Mutating a Minibinder Against a Pseudomonas Response Regulator

The target is a response regulator from Pseudomonas, possibly a single domain of it: MRSLRVLVLEDIPYQLIAMHQVLNACGVFDVLTAQSFNAACLSLEKRHGADVAICEVTMAGLDMGELIRHLAATGLARALILYSNGSQSVEPLAALARQHRLPLLGVLYTPVSAVAVHGLLQDYQRRMDVQALLPLPDVHEISSCDGVWSLPLRP

The starting design is an 86-residue minibinder: GREILLMIINYYLYLKDQYARSPSESTLDNIETALRMILKQINDPEILKAFEEFMDMVEKKSSSKEILEKIKSIYKLLVKKFKQFQ

The predicted pose of the binder on its target:
């Protein structure tokens, strides 16, 4: 079976390494890693996207709202997992992801849990199995949303 | 410090073994990330030169065997530099 591709966006080496190893323990070996917003975007573009992006919400210099809008706009990640130390509410980011129709699988809290990661990735697989039974959106549907995109995204 | 560098070098070793078992583009990307993390911890001109040579080999699409030998030689360099690191 084709494995998932998962991006890990995390600037703290301990957390990045731990998450990668947990993903490998869950049977995910196609792991992309990035320590900044720009590195994540370059990596995703280079590899033509990922299934899931796991993003640390409190990275220096990171506007997570901008990242969510970018991923939703480009389709470079098909789903999102937020990774948090619990110091801030993630609810505004969750709401933003819903507003932009970027599926949010859930929130992971430090320290990383293989059980929690595995559960969220199983949720993704179930969603994709259902979505595989339904046709993908037409390119024309995406093009027709360009004008709505520009106007509604600008408050 | 020294503890963070050791952890990242052990991660590099993990990635080296992973590439040896199953060469892949994503593992090469992660090796790049690991080397960038190492260079943040120890700004060493020999490591930087080796990193640039590795990146050139990847861009020129050298064979996986040639790239693996470079990855192994970099590991030996990292171990040497770690022994010298305060």
């Amino acid at each position: 079976m084709r494995s998932l591709r998962v991006l890990v966006l995390e600037d703290i080496p301990y957390q990045l390494i731990a998450m990668h190893q947990v993903l490998n323990a869950c049977g995910v070996f196609d792991v992309l890693t990035a320590q900044s917003f720009n590195a994540a975007c370059l990596s995703l573009e280079k590899r033509h996207g990922a299934d899931v992006a796991i993003c640390e919400v409190t990275m220096a210099g990171l506007d997570m709202g901008e990242l969510i809008r970018h991923l939703a706009a480009t389709g470079l990640a098909r789903a999102l997992i937020l990774y948090s130390n619990g110091s801030q509410s993630v609810e505004p980011l969750a709401a933003l992801a819903r507003q932009h129709r970027l599926p949010l699988l859930g929130v992971l809290y430090t320290p990383v849990s293989a059980v929690a990661v595995h559960g969220l990735l199983q949720d993704y697989q179930r969603r994709m199995d259902v979505q595989a039974l339904l046709p993908l959106p037409d390119v024309h549907e995406i093009s027709s949303c360009d004008g709505v995109w520009s106007l509604p995204l600008r408050p | 410090g020294r503890e963070i560098l050791l952890m990242i070098i052990n991660y590099y070793l993990y990635l080296k073994d992973q590439y040896a078992r199953s060469p892949s583009e994503s593992t090469l990307d992660n090796i790049e990330t690991a080397l960038r993390m190492i260079l943040k911890q120890i700004n060493d001109p020999e490591i930087l030169k080796a990193f640039e040579e590795f990146m050139d080999m990847v861009e020129k699409k050298s064979s996986s065997k040639e790239i693996l030998e470079k990855i192994k030689s970099i590991y030996k360099l990292l171990v040497k530099k770690f022994k010298q690191f305060q």

The site spans a target helix running through Pro13 to Asn24, a strand from Val31 to Thr33 with its flanking loops, and the helical residues Lys46 and Arg47. The binder's first helix lies along the Pro13 helix, while its second mainly meets the strand, the loops and the basic pair. Every structure and binding effect here, however plausible, is computed rather than measured. Each design is compared with the working design, the best so far.

Does mutating binder Asn30 to Tyr gain or lose affinity? Result: It loses a great deal of predicted affinity. Asn30, on the second helix, rests against target His20 and hydrogen bonds to target Thr33 and the backbone of Val31 and Thr33. With tyrosine, the binder cannot be placed reliably. A small amide probably fits this strand edge where a bulky ring cannot.

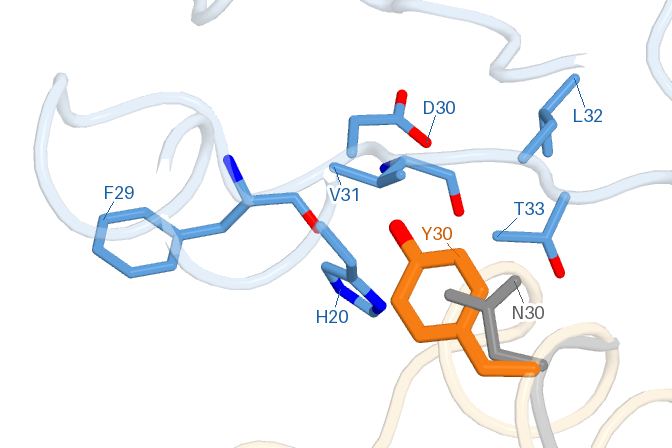
Asn30 to Tyr, overlaid on the earlier pose, with the old side chain gray, the new one orange, and target residues including His20, Val31 and Thr33 blue. Only one of the repeated predictions is pictured each time, with dashes for its possible hydrogen bonds; the text follows the consensus of the predictions, so the two can differ.

Consider binder Met7 to Val: does binding drop? Result: No, predicted binding holds steady. On the first helix, Met7 lies against target Pro13, Tyr14 and Ile17, whereas the shorter valine only grazes the last two. Methionine's extra reach seems to add little, but without a gain the working design stands.

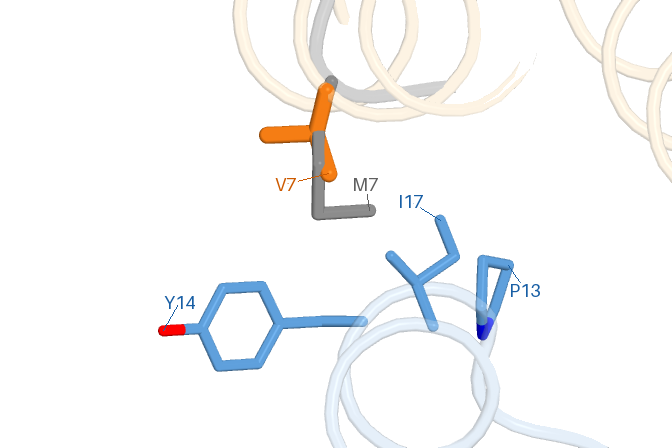
Met7 to Val beside target Pro13, Tyr14 and Ile17.

Is the design with binder Tyr11 to Phe stronger? Result: No, it is predicted to bind about as well. Tyr11, on the first helix, nestles against target Leu16, Ile17 and His20 and hydrogen bonds to that histidine. Phenylalanine still meets Ile17 and His20, while binder Asn30 trades its His20 packing and its bond to the target Thr33 backbone for a hydrogen bond to His20. The hydroxyl appears dispensable, though Tyr11 stays.

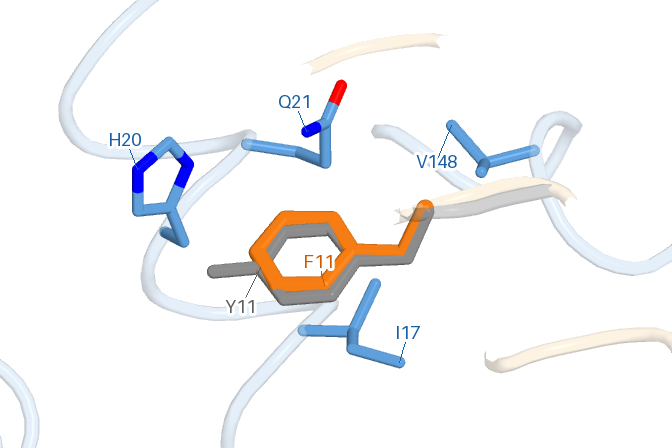
Tyr11 to Phe near target Ile17, His20 and Gln21, with the old binder overlaid on the new pose.

Does binder Met37 to Lys reduce the hold on the target? Result: Yes, the modelled hold is greatly reduced. Met37, on the second helix, touches target Pro13 and Gln35, and lysine keeps only Gln35. Binder Ile8, Tyr11 and Asn30 also lose their packing with target Pro13, Leu16 and His20, respectively, although binder Tyr14 and Asn30 settle against target His20 and Thr33. A charge beside this nonpolar patch probably unsettles both helices.

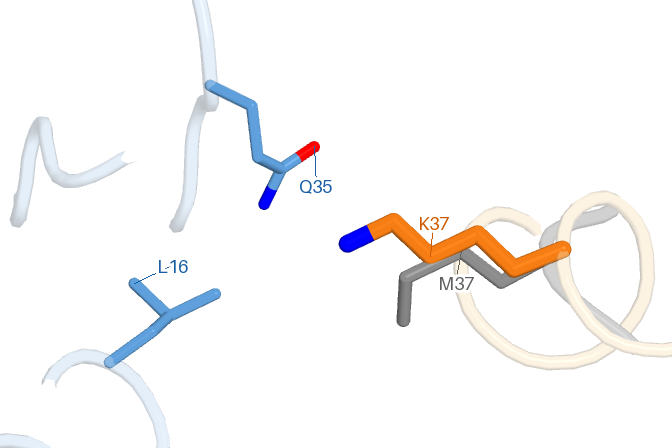
Met37 to Lys near target Leu16 and Gln35, with the old binder overlaid on the new pose.

Does binder Tyr11 to Ile leave binding intact? Result: No, it severely impairs predicted binding. No dependable arrangement replaces the ring's contacts with target Leu16, Ile17 and His20. Since phenylalanine is tolerated, hydrophobicity alone seems insufficient, and a short, branched side chain may be a poor substitute for a flat ring.

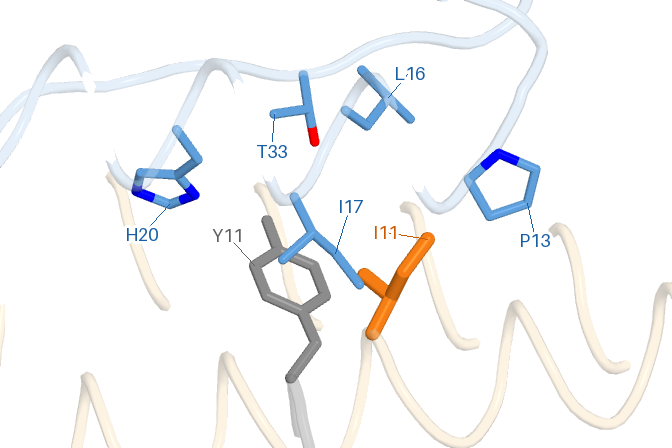
Tyr11 to Ile among target Leu16, Ile17 and His20.

Is binder Tyr11 to Lys better, worse or equivalent? Result: A far worse binder, by prediction. Again the complex is too uncertain to read contacts from. Lysine removes the ring and would bring a charge toward target Leu16 and Ile17, and either change could be costly.

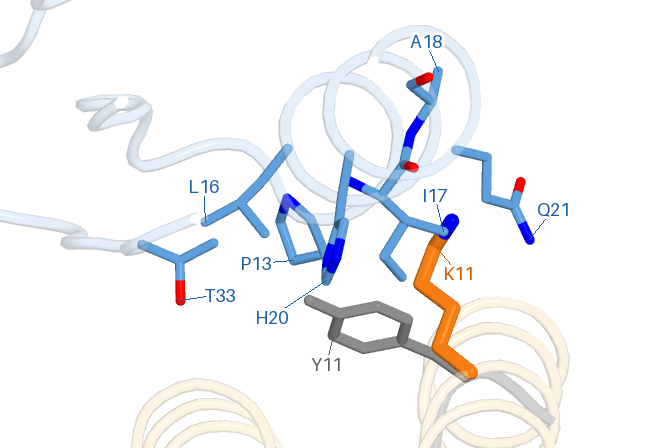
Tyr11 to Lys, overlaid on the earlier pose, near target Leu16, Ile17 and His20.

Does binder Lys40 to Arg gain or lose affinity? Result: Neither; computed affinity is about unchanged. Lys40, on the second helix, only brushes target Gln35, while arginine hydrogen bonds to it. Such a bond may merely replace one with water, and the mutation is not kept.

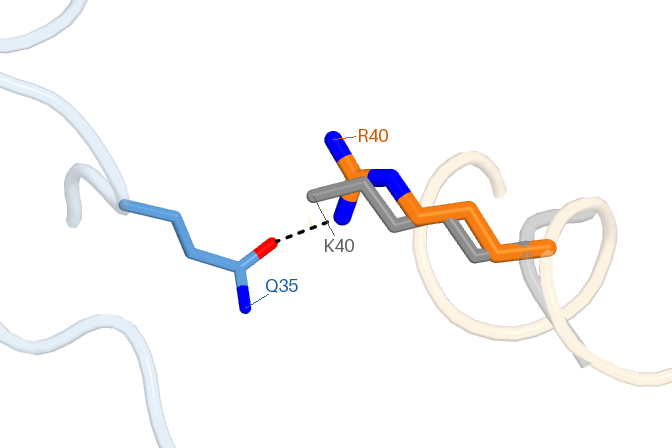
Lys40 to Arg beside target Gln35.

Judge binder Met7 to His: does binding drop? Result: No, predicted binding climbs, and His7 enters the working design. Where methionine meets target Pro13, Tyr14 and Ile17, histidine rests only on Tyr14. Its ring may pair well with that aromatic side chain, but the contacts alone do not explain the gain.

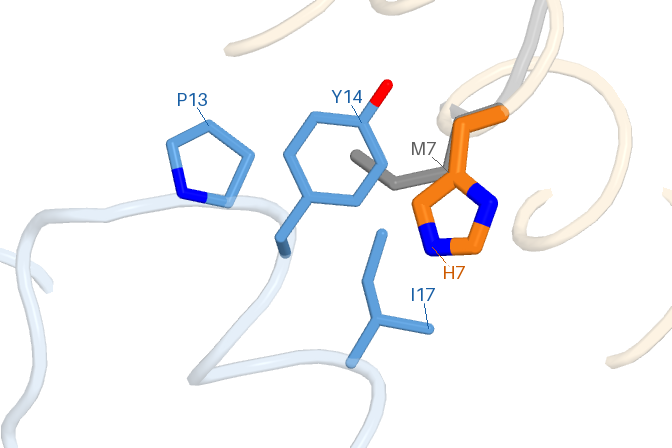
Met7 to His beside target Pro13, Tyr14 and Ile17.

Does binder Tyr14 to Phe make a stronger design? Result: No, it is predicted to be weaker. This first-helix tyrosine lies against target Gln21 and hydrogen bonds to Asn24, whereas phenylalanine turns to target His20. Binder His7 gains target Ile17, but binder Asn30 loses its packing with His20, and the hydrogen bond between binder Thr33 and target Thr33 disappears. With so much shifting, the cause is unclear.

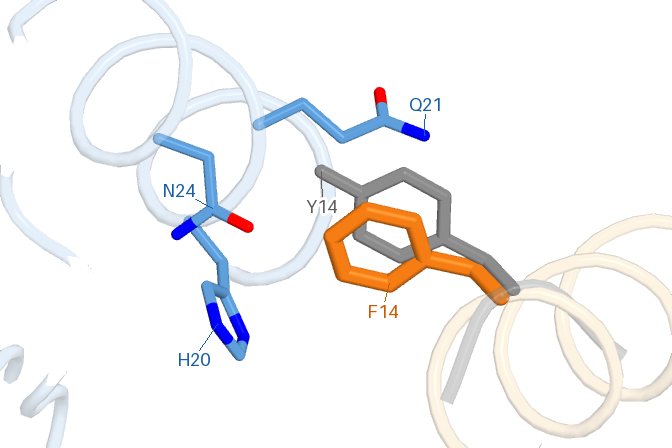
Binder Tyr14 to Phe near target His20, Gln21 and Asn24.

With His7 in place, does binder Lys40 to Arg loosen the hold? Result: No, the expected hold is much the same. A glancing contact with target Gln35 again becomes a hydrogen bond without evident benefit, so Lys40 remains.

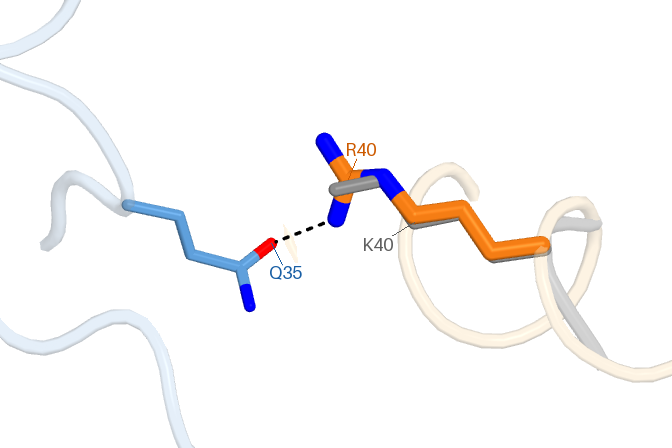
Lys40 to Arg with target Gln35.

Does binder Ile4 to Val leave binding intact? Result: Yes, predicted binding is essentially untouched. In the working design, Ile4 sits early in the first helix against target Pro13 and Tyr14. Valine, a carbon shorter, makes no lasting contact, suggesting that this packing contributes little. Ile4 stays.

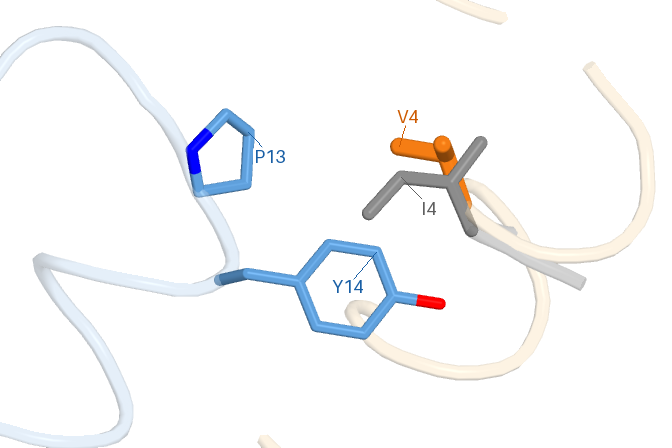
Ile4 to Val near target Pro13 and Tyr14.

Evaluate binder Tyr14 to His: better, worse or equivalent? Result: Equivalent in predicted binding, and not adopted. Histidine leaves target Gln21 and Asn24 for target Trp149, which binder Tyr11 now also touches, and binder His7 reaches target Ile17. The new contacts may offset the lost ones.

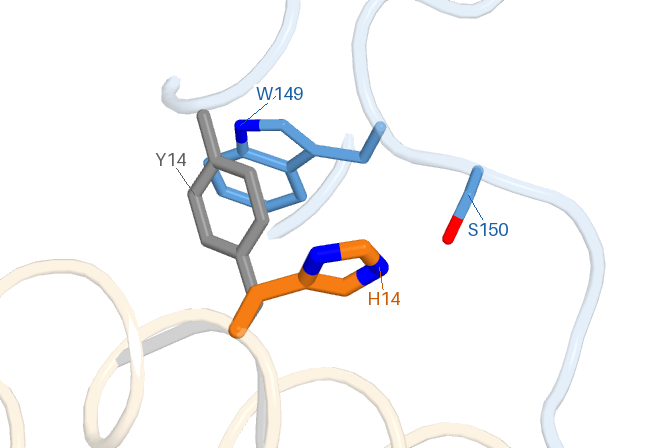
Binder Tyr14 to His near target Trp149 and Ser150, with the old binder overlaid on the new pose.

Does binder Tyr11 to Leu gain or lose affinity? Result: It loses heavily in computed affinity. The tyrosine's fit against target Leu16, Ile17 and His20 gives way to no trustworthy placement. Leucine branches farther from the backbone than isoleucine yet fares similarly, which points to the missing ring.

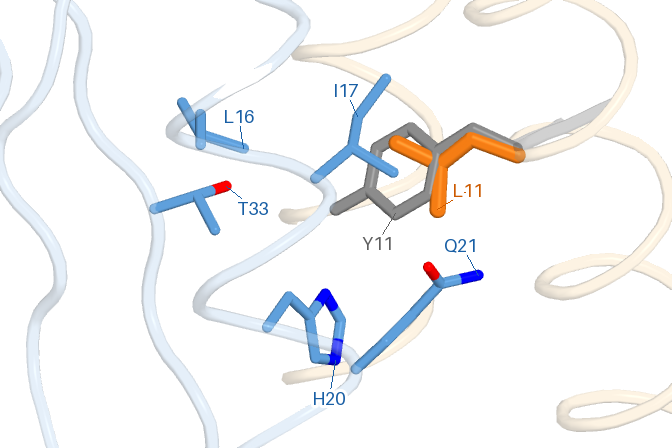
Tyr11 to Leu, overlaid on the earlier pose, near target Leu16, Ile17 and His20.

Take binder Tyr14 to Met: does binding drop? Result: No, modelled binding holds steady, and the working design is unchanged. Methionine exchanges target Gln21 and Asn24 for His20, with the same changes at binder His7, Asn30 and Thr33 that phenylalanine brings. These contacts therefore cannot explain why only phenylalanine is weaker, and the tyrosine's bond to Asn24 appears optional.

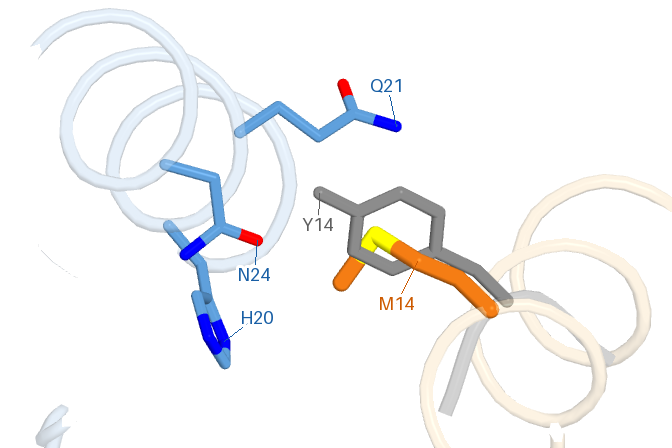
Binder Tyr14 to Met near target His20, Gln21 and Asn24.

Is the design with binder Thr33 to Val stronger? Result: Yes, it is predicted to be stronger, and Val33 joins His7 in the working design. The threonine, on the second helix, hydrogen bonds to target Thr33, which valine only skims. Valine has nearly the same shape, with a methyl replacing the hydroxyl. Perhaps that bond does not repay the cost of stripping water from the hydroxyl, though the contacts do not settle this.

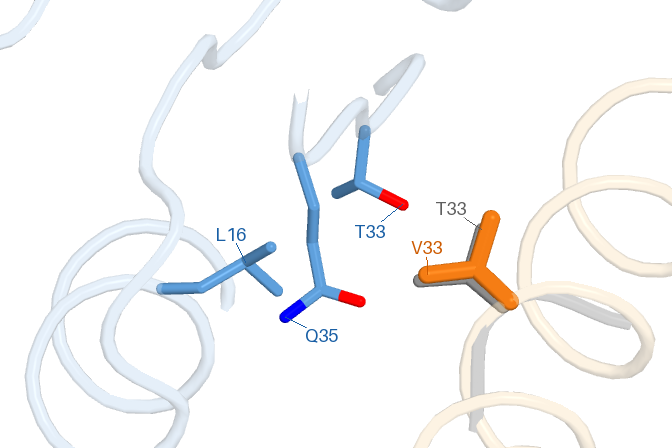
Binder Thr33 to Val near target Leu16, Thr33 and Gln35.

Does binder Lys40 to Asn weaken the hold? Result: No, the predicted hold is essentially unaffected. The shorter asparagine gives up lysine's faint touch on target Gln35 and finds no steady partner. Like arginine, it suggests that little depends on this position, and it is not kept.

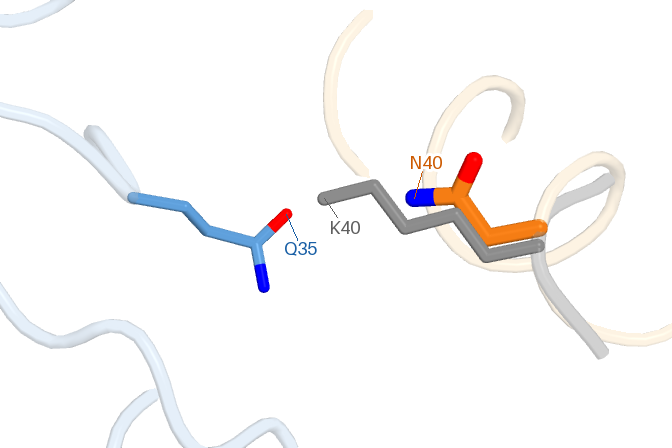
Lys40 to Asn near target Gln35.

Does binder His7 to Leu leave binding intact? Result: Yes, computed binding is about the same, so His7 stays. Leucine keeps the contact with target Tyr14 and adds Ile17, while binder Ile4 comes away from target Pro13 and Tyr14. These changes may cancel, and a ring seems unnecessary at position 7.

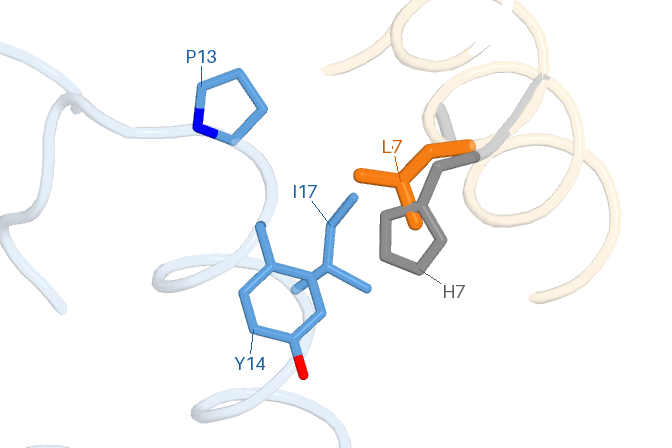
His7 to Leu beside target Pro13, Tyr14 and Ile17.

Weigh binder Tyr11 to Met: better, worse or equivalent? Result: A much worse binder is predicted, with no credible docking arrangement. Although flexible and nonpolar, methionine apparently cannot reproduce the broad face that a ring presents to target Leu16, Ile17 and His20.

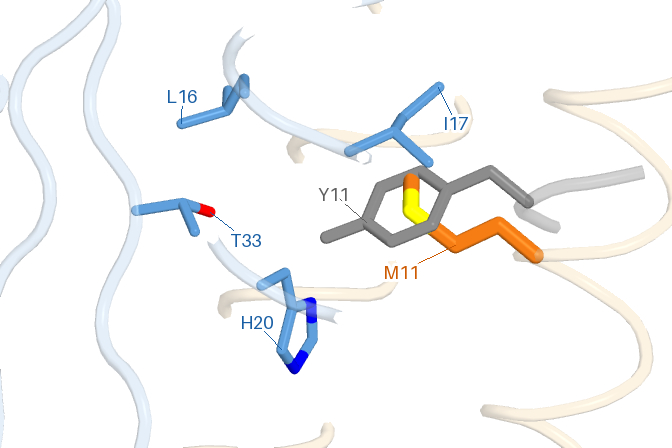
Tyr11 to Met among target Leu16, Ile17, His20 and Thr33.

The best design overall carries Met7 to His and Thr33 to Val. Its interface is modelled with confidence, and it is predicted to bind better than the start: GREILLHIINYYLYLKDQYARSPSESTLDNIEVALRMILKQINDPEILKAFEEFMDMVEKKSSSKEILEKIKSIYKLLVKKFKQFQ

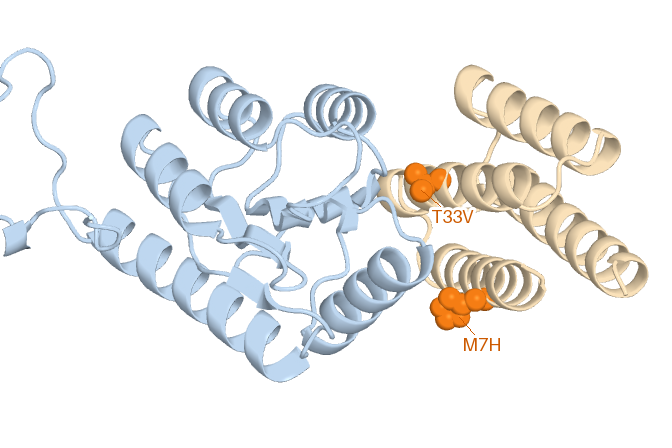
The final complex, with the target pale blue, the binder pale orange, and binder His7 and Val33 as orange spheres.

What does this target want from a binder? The predictions favor, most clearly, an aromatic ring at binder position 11 against target Ile17 and His20. Tyrosine or phenylalanine serves, while isoleucine, leucine, methionine and lysine all do far worse. They also favor the small amide of Asn30 at the target's strand and the nonpolar Met37 beside target Pro13. Avoid tyrosine at 30 and lysine at 37, the only alternatives tried there.

At binder position 7, the predictions favor histidine or leucine against target Tyr14, and at 33, valine over threonine. Binder position 14 accepts tyrosine, histidine or methionine more readily than phenylalanine, while 4 and 40 are indifferent to the mutations tried. The final model also keeps binder Ile8 against target Pro13, hydrogen bonds from binder Gln18 and Ser26 to target Asn24 and Asp30, and salt bridges from binder Glu25 and Asp29 to the target's Lys46 and Arg47 patch, although no mutation tests their worth. Across the positions explored, the predictions seem to favor a suitable shape over an extra hydrogen bond.